Design review of a nanobody against Stentor coeruleus calmodulin

A leucine near the C-terminus of Stentor coeruleus calmodulin marks this site, meeting three side chains of the starting nanobody within a hydrophobic patch bordered by charged residues.

Target sequence: MEFSEKLSEVFNVLDKNDSKTIPISSLGKGLRASGLNPTESQIKEYVDGAELLNGNFIDFKEFEKIANKCKDANLVTKDEVMGYFESFDLNKEEYLSYEDLKKALCTSGDKLEEKDIDVLMKDFDRDNSGRINIRDFVEGLFNS

Starting nanobody: EVQLVESGGGLVQAGGSLRLSCVASGINIRNRFMAWYRQPPGNERDWVATILVRYTIYADSVKGRFTVSRDNAKNTLYLQMNSLEPEDTATYYCWDFGAQIWGQGTLVTVSS

Modelled complex:
């Protein structure tokens, strides 16, 4: 089911009076029924910023606007992922070795072996150099 | 505030299966770098598996028996554990690399 179709379905269920509006107090329930997981602080922010009708209600347009904002909130971006992996490239070579990847992908010791990351190396170490280019790797993870 | 809450642990006989859940709030788990770890009684926390966007890697001890998946609609990371062995007895934790947080853990006990 497409996200926009899900939003319409949820809104219609919450619109108990068939008024084309829902109470702002139902916003959190509506977002969660739509498959989103806002924090209570995020819900308060959305309520505070909402364009209210008759003081206490929102229409579908406003519900959809808030839901899309919530959907995009806390999504990891390519730039954030890029920065994360660049932090392991201490010599600023723009490449990650097997050892760099082991550190980036596991927080406990040297339990991760080179064979465990071979699936990544097969896709990204095309020169068989034992290293992967950080930008190529990050772009490939998102595979746009 | 970001929270991770694990559940689904329990007592199971060797050879059995369990599915653990890690429900996230304050983050959208889609495309996030997350991991499962476990801490056997009296021992240090051990790495189990890491999920990156569309790649998952596993510790040798669980490869072929455990599977990580996510349900973006429920904002939940799963660990499906099959063919359980007594050595799998541990408290299992999920971890989010970006937020640098652990859940509270869920205890799995595998009896022989």
């Amino acid at each position: 089911m497409e996200f926009s179709e899900k939003l319409s379905e949820v809104f219609n269920v919450l619109d108990k009076n068939d008024s084309k509006t829902i109470p702002i107090s139902s916003l959190g329930k509506g977002l969660r029924a739509s498959g989103l997981n806002p924090t209570e602080s995020q819900i308060k922010e959305y309520v505070d910023g909402a364009e209210l009708l008759n003081g206490n209600f929102i229409d579908f347009k406003e519900f959809e606007k808030i839901a899309n904002k919530c959907k995009d909130a806390n999504l990891v971006t390519k730039d954030e992922v890029m920065g994360y992996f660049e932090s392991f490239d201490l010599n600023k070579e723009e490449y990650l070795s097997y050892e760099d990847l082991k550190k980036a992908l596991c927080t406990s010791g040297d339990k991760l072996e080179e064979k465990d990351i071979d699936v990544l190396m097969k896709d990204f170490d095309r020169d068989n150099s034992g290293r992967i280019n950080i930008r190529d790797f990050v772009e490939g993870l998102f595979n746009s | 505030e970001v929270q991770l809450v694990e559940s689904g642990g329990g007592l199971v006989q060797a050879g059995g299966s369990l599915r653990l859940s890690c429900v996230a709030s304050g983050i959208n788990i889609r495309n996030r770098f997350m991991a499962w770890y476990r801490q056997p009684p009296g021992n240090e926390r051990d790495w189990v598996a890491t999920i990156l966007v569309r790649y998952t890697i596993y510790a040798d001890s669980v490869k072929g028996r455990f599977t990580v998946s996510r349900d973006n609609a429920k904002n939940t990371l799963y660990l499906q554990m099959n063919s359980l062995e007594p050595e799998d007895t541990a408290t299992y934790y999920c971890w989010d690399f970006g937020a640098q947080i652990w859940g509270q853990g869920t205890l799995v006990t595998v009896s022989s």

All structures and effects on binding described here are computed, not measured. Numbering is sequential along each chain and follows no antibody scheme. Every change is made in the nanobody, and each variant is built on and compared with the incumbent, the best design so far.

1. The variant assessed first carries p.Phe33Val in CDR1 with p.Thr50Val and p.Arg54Tyr in CDR2, and its predicted binding is far weaker than the starting design's. Binder Phe33 lies against target Val81, Tyr84, Phe85 and Leu141, whereas Thr50 and Arg54 only graze the target. The variant cannot be placed reliably. Loss of the Phe33 ring is a plausible cause, though it is not isolated.

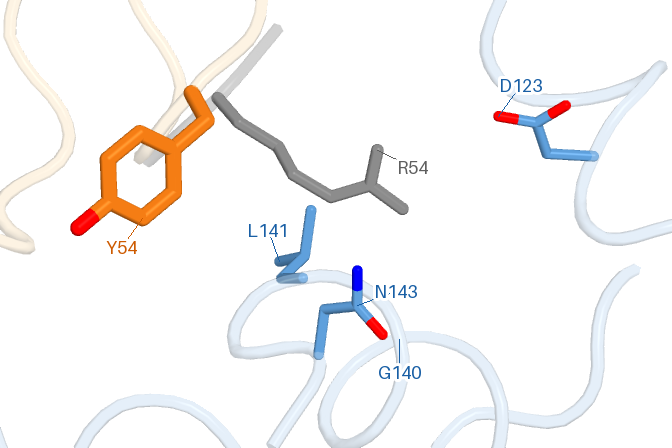
The p.Arg54Tyr change is overlaid on the incumbent's pose near target Asp123 and Leu141, with the old side chain gray, the new one orange and target residues blue. The close-ups each come from a single predicted structure, whose polar contacts are dashed; only those that persist from model to model count as bonds in the text.

2. If we introduce p.Leu52Asp in CDR2, we see much looser predicted binding. Binder Leu52 rests against target Leu105 and Leu120, and no dependable pose emerges with aspartate. Burying a carboxylate among leucines is probably costly.

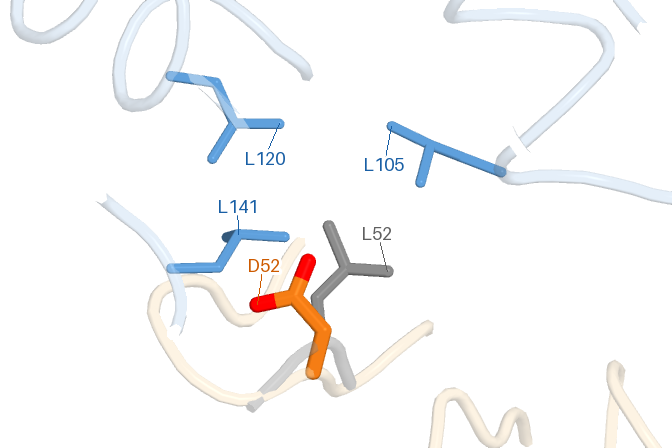
The p.Leu52Asp change is overlaid on the incumbent's pose beside target Leu105, Leu120 and Leu141.

3. In silico, p.Tyr55Val in CDR2 should lower affinity. Binder Tyr55 contacts target Val119, Leu120, Asp123, Phe124 and Leu141, and hydrogen-bonds to Asp123. The variant's placement is uncertain, but valine has no hydroxyl and is probably too short to span that surface.

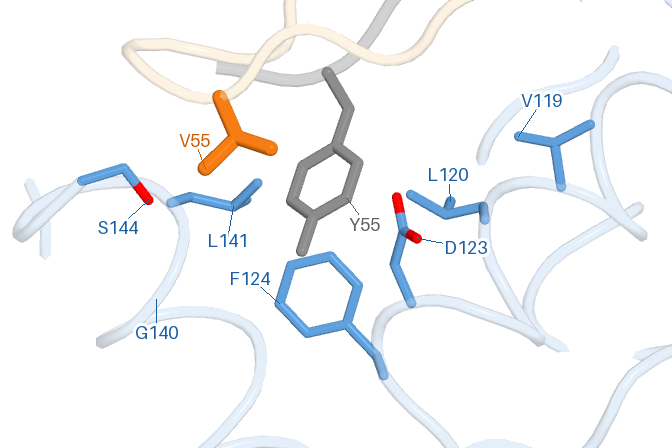
The p.Tyr55Val change is shown with target Val119, Leu120, Asp123, Phe124 and Leu141.

4. Here the variant pairs p.Tyr55Trp with p.Ile57Val in CDR2, and its modelled binding is far weaker than the incumbent's. Binder Ile57 makes only glancing contacts, so suspicion falls on position 55, where tryptophan is bulkier and lacks the hydroxyl that suits target Asp123. No trustworthy pose is available to check this.

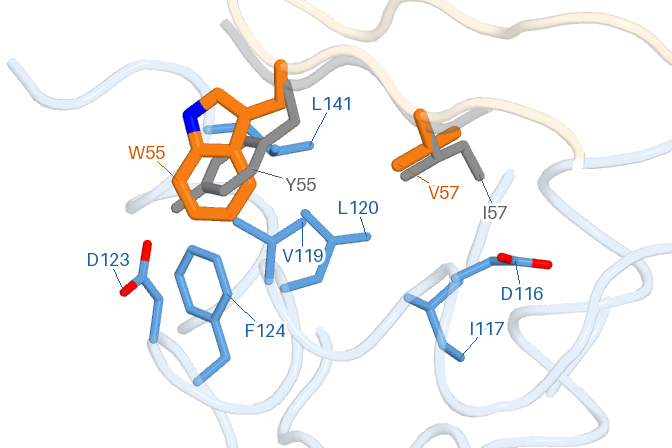
The p.Tyr55Trp and p.Ile57Val changes are overlaid on the incumbent's pose near target Asp116, Val119 and Asp123.

5. Introducing p.Asn31Gln in CDR1 with p.Leu52Lys and p.Tyr55Trp in CDR2 gives much looser predicted binding. Binder Asn31 lies against target Val76 and Phe142, so all three changes replace contact residues, and the new arrangement is unresolved. A lysine charge beside target Leu105 and Leu120 looks unfavorable, but any of the three could contribute.

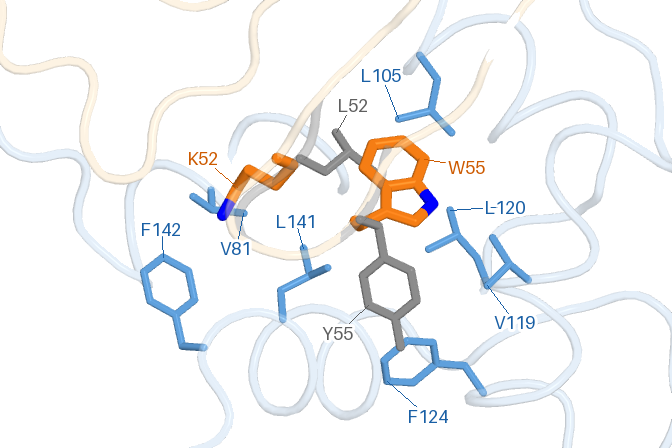
The p.Tyr55Trp and p.Leu52Lys changes are overlaid on the incumbent's pose near target Leu105, Leu120 and Phe124.

6. By computation, p.Leu52Ile should lower affinity sharply. Isoleucine keeps the size and hydrophobicity of the leucine that meets target Leu105 and Leu120, yet yields no reliable pose. Since it branches closer to the backbone, the position appears to depend on shape as well as nonpolar character.

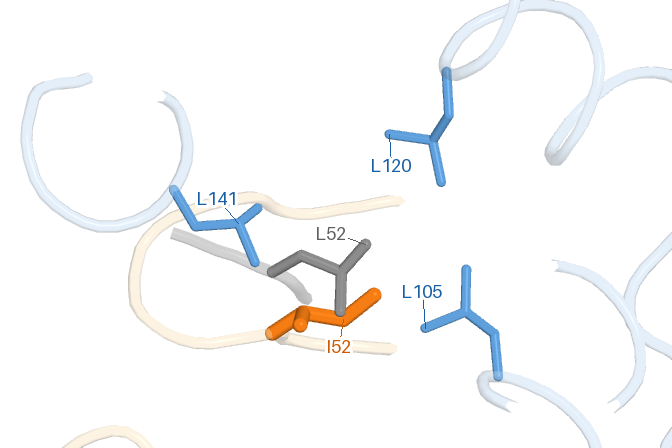
The p.Leu52Ile change is shown with target Leu105, Leu120 and Leu141.

7. This variant combines p.Ile27Tyr and p.Asn31Ile in CDR1 with p.Phe97Trp in CDR3, and its predicted binding is weaker than the incumbent's. Binder Ile27 skims target Asn74, Asn31 meets target Val76 and Phe142, and Phe97 leans on target Leu105. The larger rings or the lost amide may be responsible, but the replacements' contacts cannot be established.

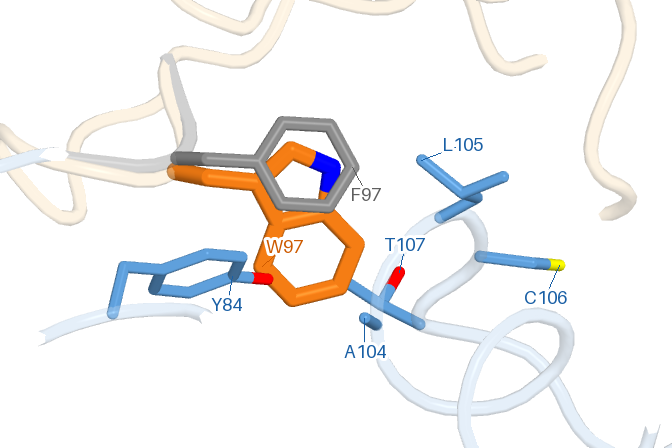
The p.Phe97Trp change is overlaid on the incumbent's pose near target Tyr84, Leu105 and Thr107.

8. If we make p.Gly26Glu and p.Asn31Val in CDR1, modelled binding loosens. Binder Gly26 only brushes target Asn37, Thr39 and Asn74, and the variant has no settled pose. Losing glycine's flexibility may strain the loop, or valine may fit target Val76 and Phe142 less well than asparagine. The starting design remains the incumbent.

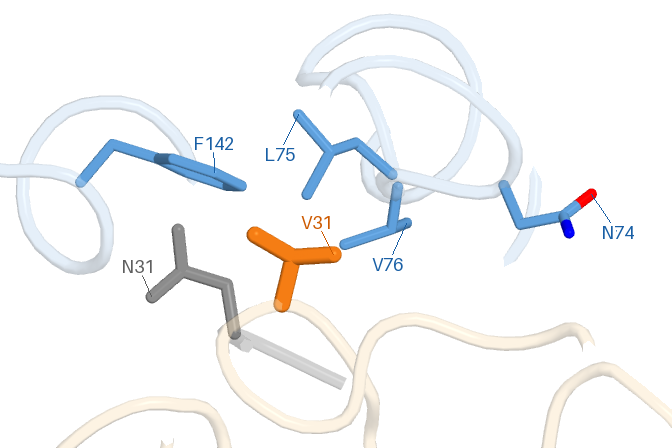
The p.Asn31Val change is overlaid on the incumbent's pose beside target Val76 and Phe142.

9. In silico, p.Arg54Thr in CDR2 with p.Phe97Ser in CDR3 should raise affinity. Where binder Arg54 hardly reaches target Leu141, Thr54 pairs with it backbone to backbone, makes further hydrogen bonds to the main chain of target Leu141 and Ser144, and rests against Ser144. Binder Ser97 gives up the contact with target Leu105, while framework Tyr37 gains a hydrogen bond to the target Gly109 backbone. The bonds at position 54 are the likelier source of the gain, though neither change is tested alone. Both carry forward.

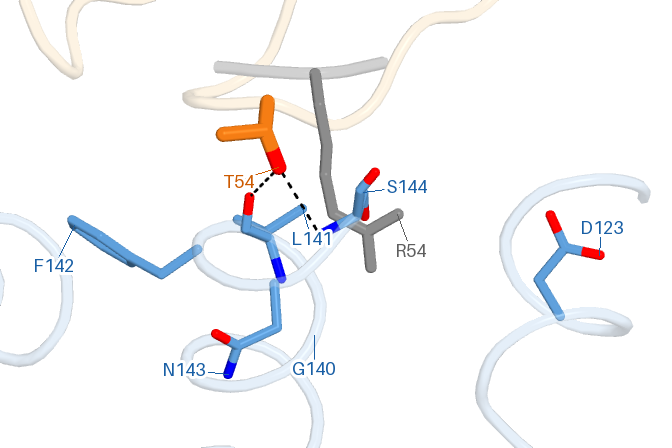
The p.Arg54Thr change is shown with target Leu141, Phe142 and Ser144.

10. The variant assessed here is p.Gln100Lys in CDR3, and its predicted binding is on par with the incumbent's. Binder Gln100 grazes target Ser108, and lysine finds no lasting partner, which suggests a peripheral position. Contacts elsewhere are both gained and lost. The incumbent stays.

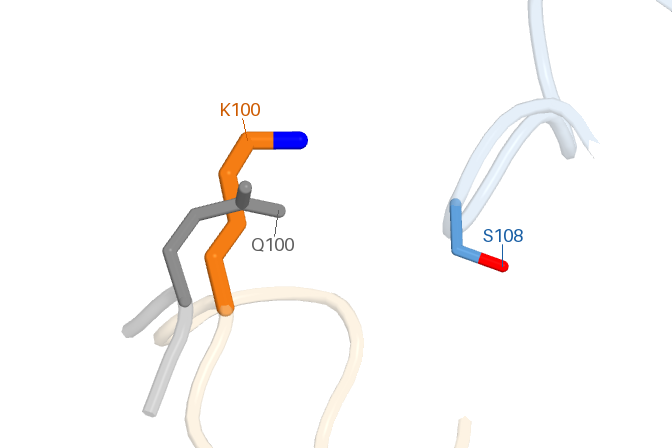
The p.Gln100Lys change is shown with target Ser108.

11. With p.Ile27Pro and p.Arg32Trp in CDR1 and p.Ile57Asp in CDR2, we see much looser computed binding. Binder Arg32 lies against target Val76, and Ile57 skirts target Leu112, Asp116 and Leu120. The variant cannot be positioned with confidence. Proline may distort the loop, tryptophan may crowd it, or aspartate may repel target Asp116.

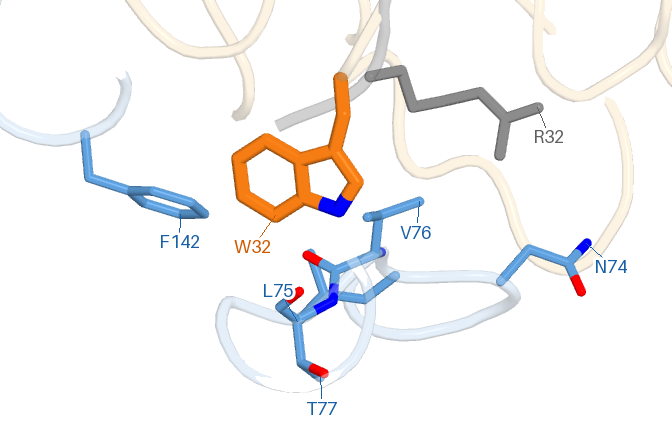
The p.Arg32Trp change is overlaid on the incumbent's pose near target Leu75, Val76 and Phe142.

12. In the model, p.Asn31Leu in CDR1 should lower affinity greatly. The incumbent's Asn31 hydrogen-bonds to the backbone of target Val76 while touching Val76 and Phe142. Leucine, similar in size but unable to form that bond, gives no dependable pose. Together with the glutamine, isoleucine and valine variants, this suggests a need for a short polar side chain despite the hydrophobic neighbors.

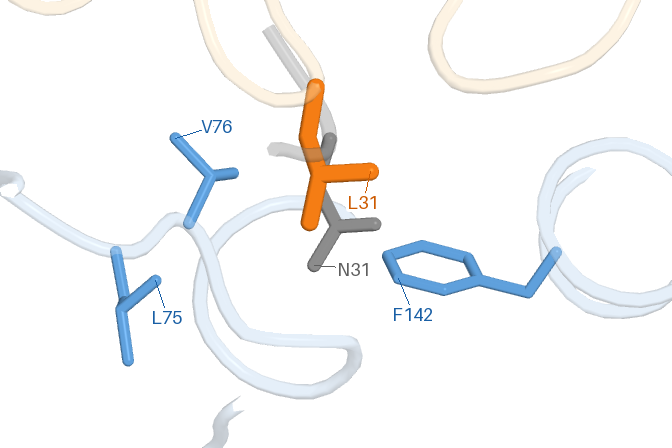
The p.Asn31Leu change is shown with target Leu75, Val76 and Phe142.

13. This variant brings together p.Ile27Ser, p.Thr54Asn and p.Gln100Lys, one in each CDR, and its predicted binding is stronger than the incumbent's. Binder Ser27 settles against target Asn74, which isoleucine only skims. Binder Asn54 keeps the backbone pairing with target Leu141 and the contact with Ser144, while its other hydrogen bonding moves to the target Phe142 backbone. Binder Lys100 remains marginal near target Ser108 and is neutral alone, so the gain probably comes from position 27, 54 or both. All three changes carry forward.

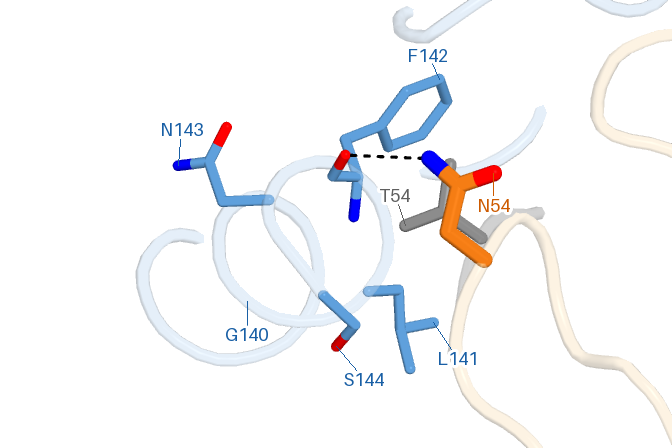
The p.Thr54Asn change is shown with target Leu141, Phe142 and Ser144.

14. If we introduce p.Ser97Tyr in CDR3, we see tighter predicted binding. Serine has no stable partner, whereas tyrosine lies against target Leu105 and hydrogen-bonds to target Asp116. It seems to restore the original phenylalanine's packing and add a polar anchor. The pose also shifts: binder Asp46 gains a salt bridge to target Lys115 and binder Phe33 reaches target Leu105, while some CDR1 contacts lapse, including that of Ser27 with target Asn74. The change carries forward.

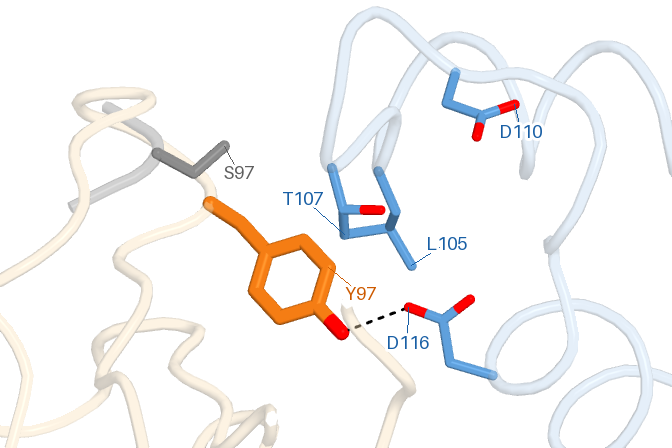
The p.Ser97Tyr change is shown with target Leu105, Thr107 and Asp116.

15. In silico, p.Thr50Leu, p.Val53Asn and p.Tyr55Phe in CDR2 should lower affinity steeply. Binder Thr50 scarcely meets target Asp116, but Val53 sits against target Leu141 and Phe142. With no reliable pose, plausible causes include a polar amide on that hydrophobic surface and loss of the tyrosine's hydrogen bond to target Asp123.

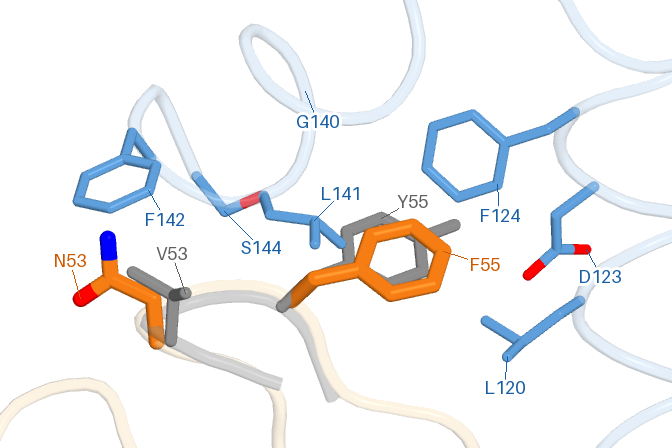
The p.Tyr55Phe and p.Val53Asn changes are overlaid on the incumbent's pose near target Asp123, Leu141 and Phe142.

16. Here the variant carries p.Gly26Leu and p.Phe33Tyr in CDR1 with p.Asn54Ile in CDR2, and its modelled binding is far weaker than the incumbent's. In a shifted pose, binder Tyr33 keeps target Tyr84 and Leu105 but loses Val81 and Phe85, perhaps because its hydroxyl suits that nonpolar patch poorly. Binder Ile54 touches target Phe142 and Ser144 without asparagine's hydrogen bonds, and Leu26 finds no steady partner. Binder Asn31 also loses its bond to target Val76. No single change can be blamed.

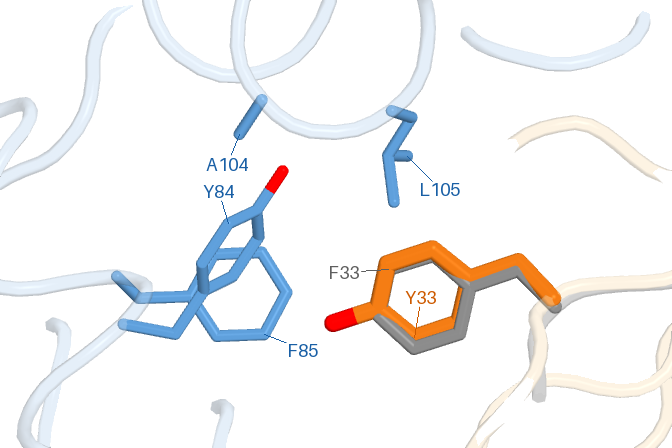
The p.Phe33Tyr change is shown with target Tyr84, Phe85 and Leu105, the old binder overlaid on the new pose.

17. Introducing p.Leu52Gln and p.Tyr58Met in CDR2 gives much looser predicted binding. Binder Leu52 sits among target Leu105, Leu120 and Leu141, while Tyr58 only brushes target Val119. The new pose is uncertain, but loss of the leucine is the likelier cause, in keeping with every other replacement there.

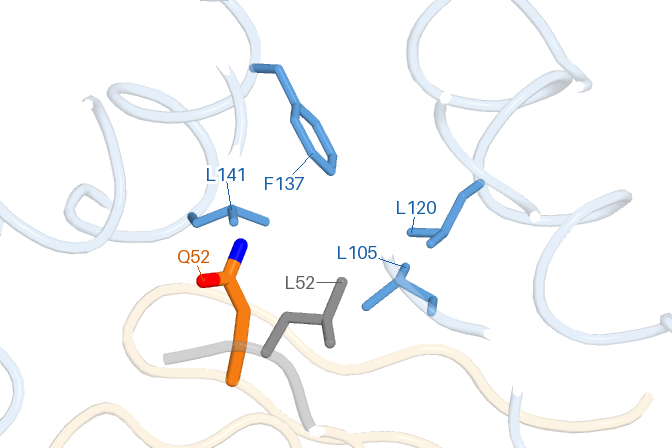
The p.Leu52Gln change is overlaid on the incumbent's pose beside target Leu105, Leu120, Phe137 and Leu141.

The best design overall is variant 14, predicted to bind far better than the start and with a confidently modelled interface. Its net changes are p.Ile27Ser, p.Arg54Asn, p.Phe97Tyr and p.Gln100Lys.

Final nanobody: EVQLVESGGGLVQAGGSLRLSCVASGSNIRNRFMAWYRQPPGNERDWVATILVNYTIYADSVKGRFTVSRDNAKNTLYLQMNSLEPEDTATYYCWDYGAKIWGQGTLVTVSS

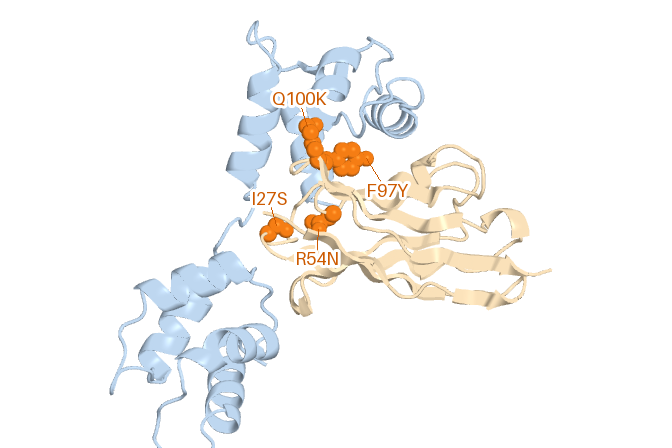
The final complex shows the target in pale blue and the binder in pale orange, with side chains that differ from the start as orange spheres.

The predictions favor a closely fitted hydrophobic core on the binder. Phe33 covers target Val81, Tyr84 and Phe85, Leu52 sits among target Leu105, Leu120 and Leu141, and Val53 meets target Leu141 and Phe142. The case for leucine at 52 is the firmest, since positions 33 and 53 change only in combinations.

Around that core, they favor tyrosines at binder positions 55 and 97, each laying a ring on hydrophobic surface and bonding to a target aspartate, Asp123 and Asp116 respectively. Exposed target backbone appears to suit short polar side chains: asparagine at binder position 31, and asparagine or threonine at 54. The predictions argue against charge, polarity or altered branching at 52, hydrophobic replacements at 31, and shrinking Tyr55. Less directly, they also discourage other aromatics at 33 or 55 and giving up the hydrogen bonds at 54.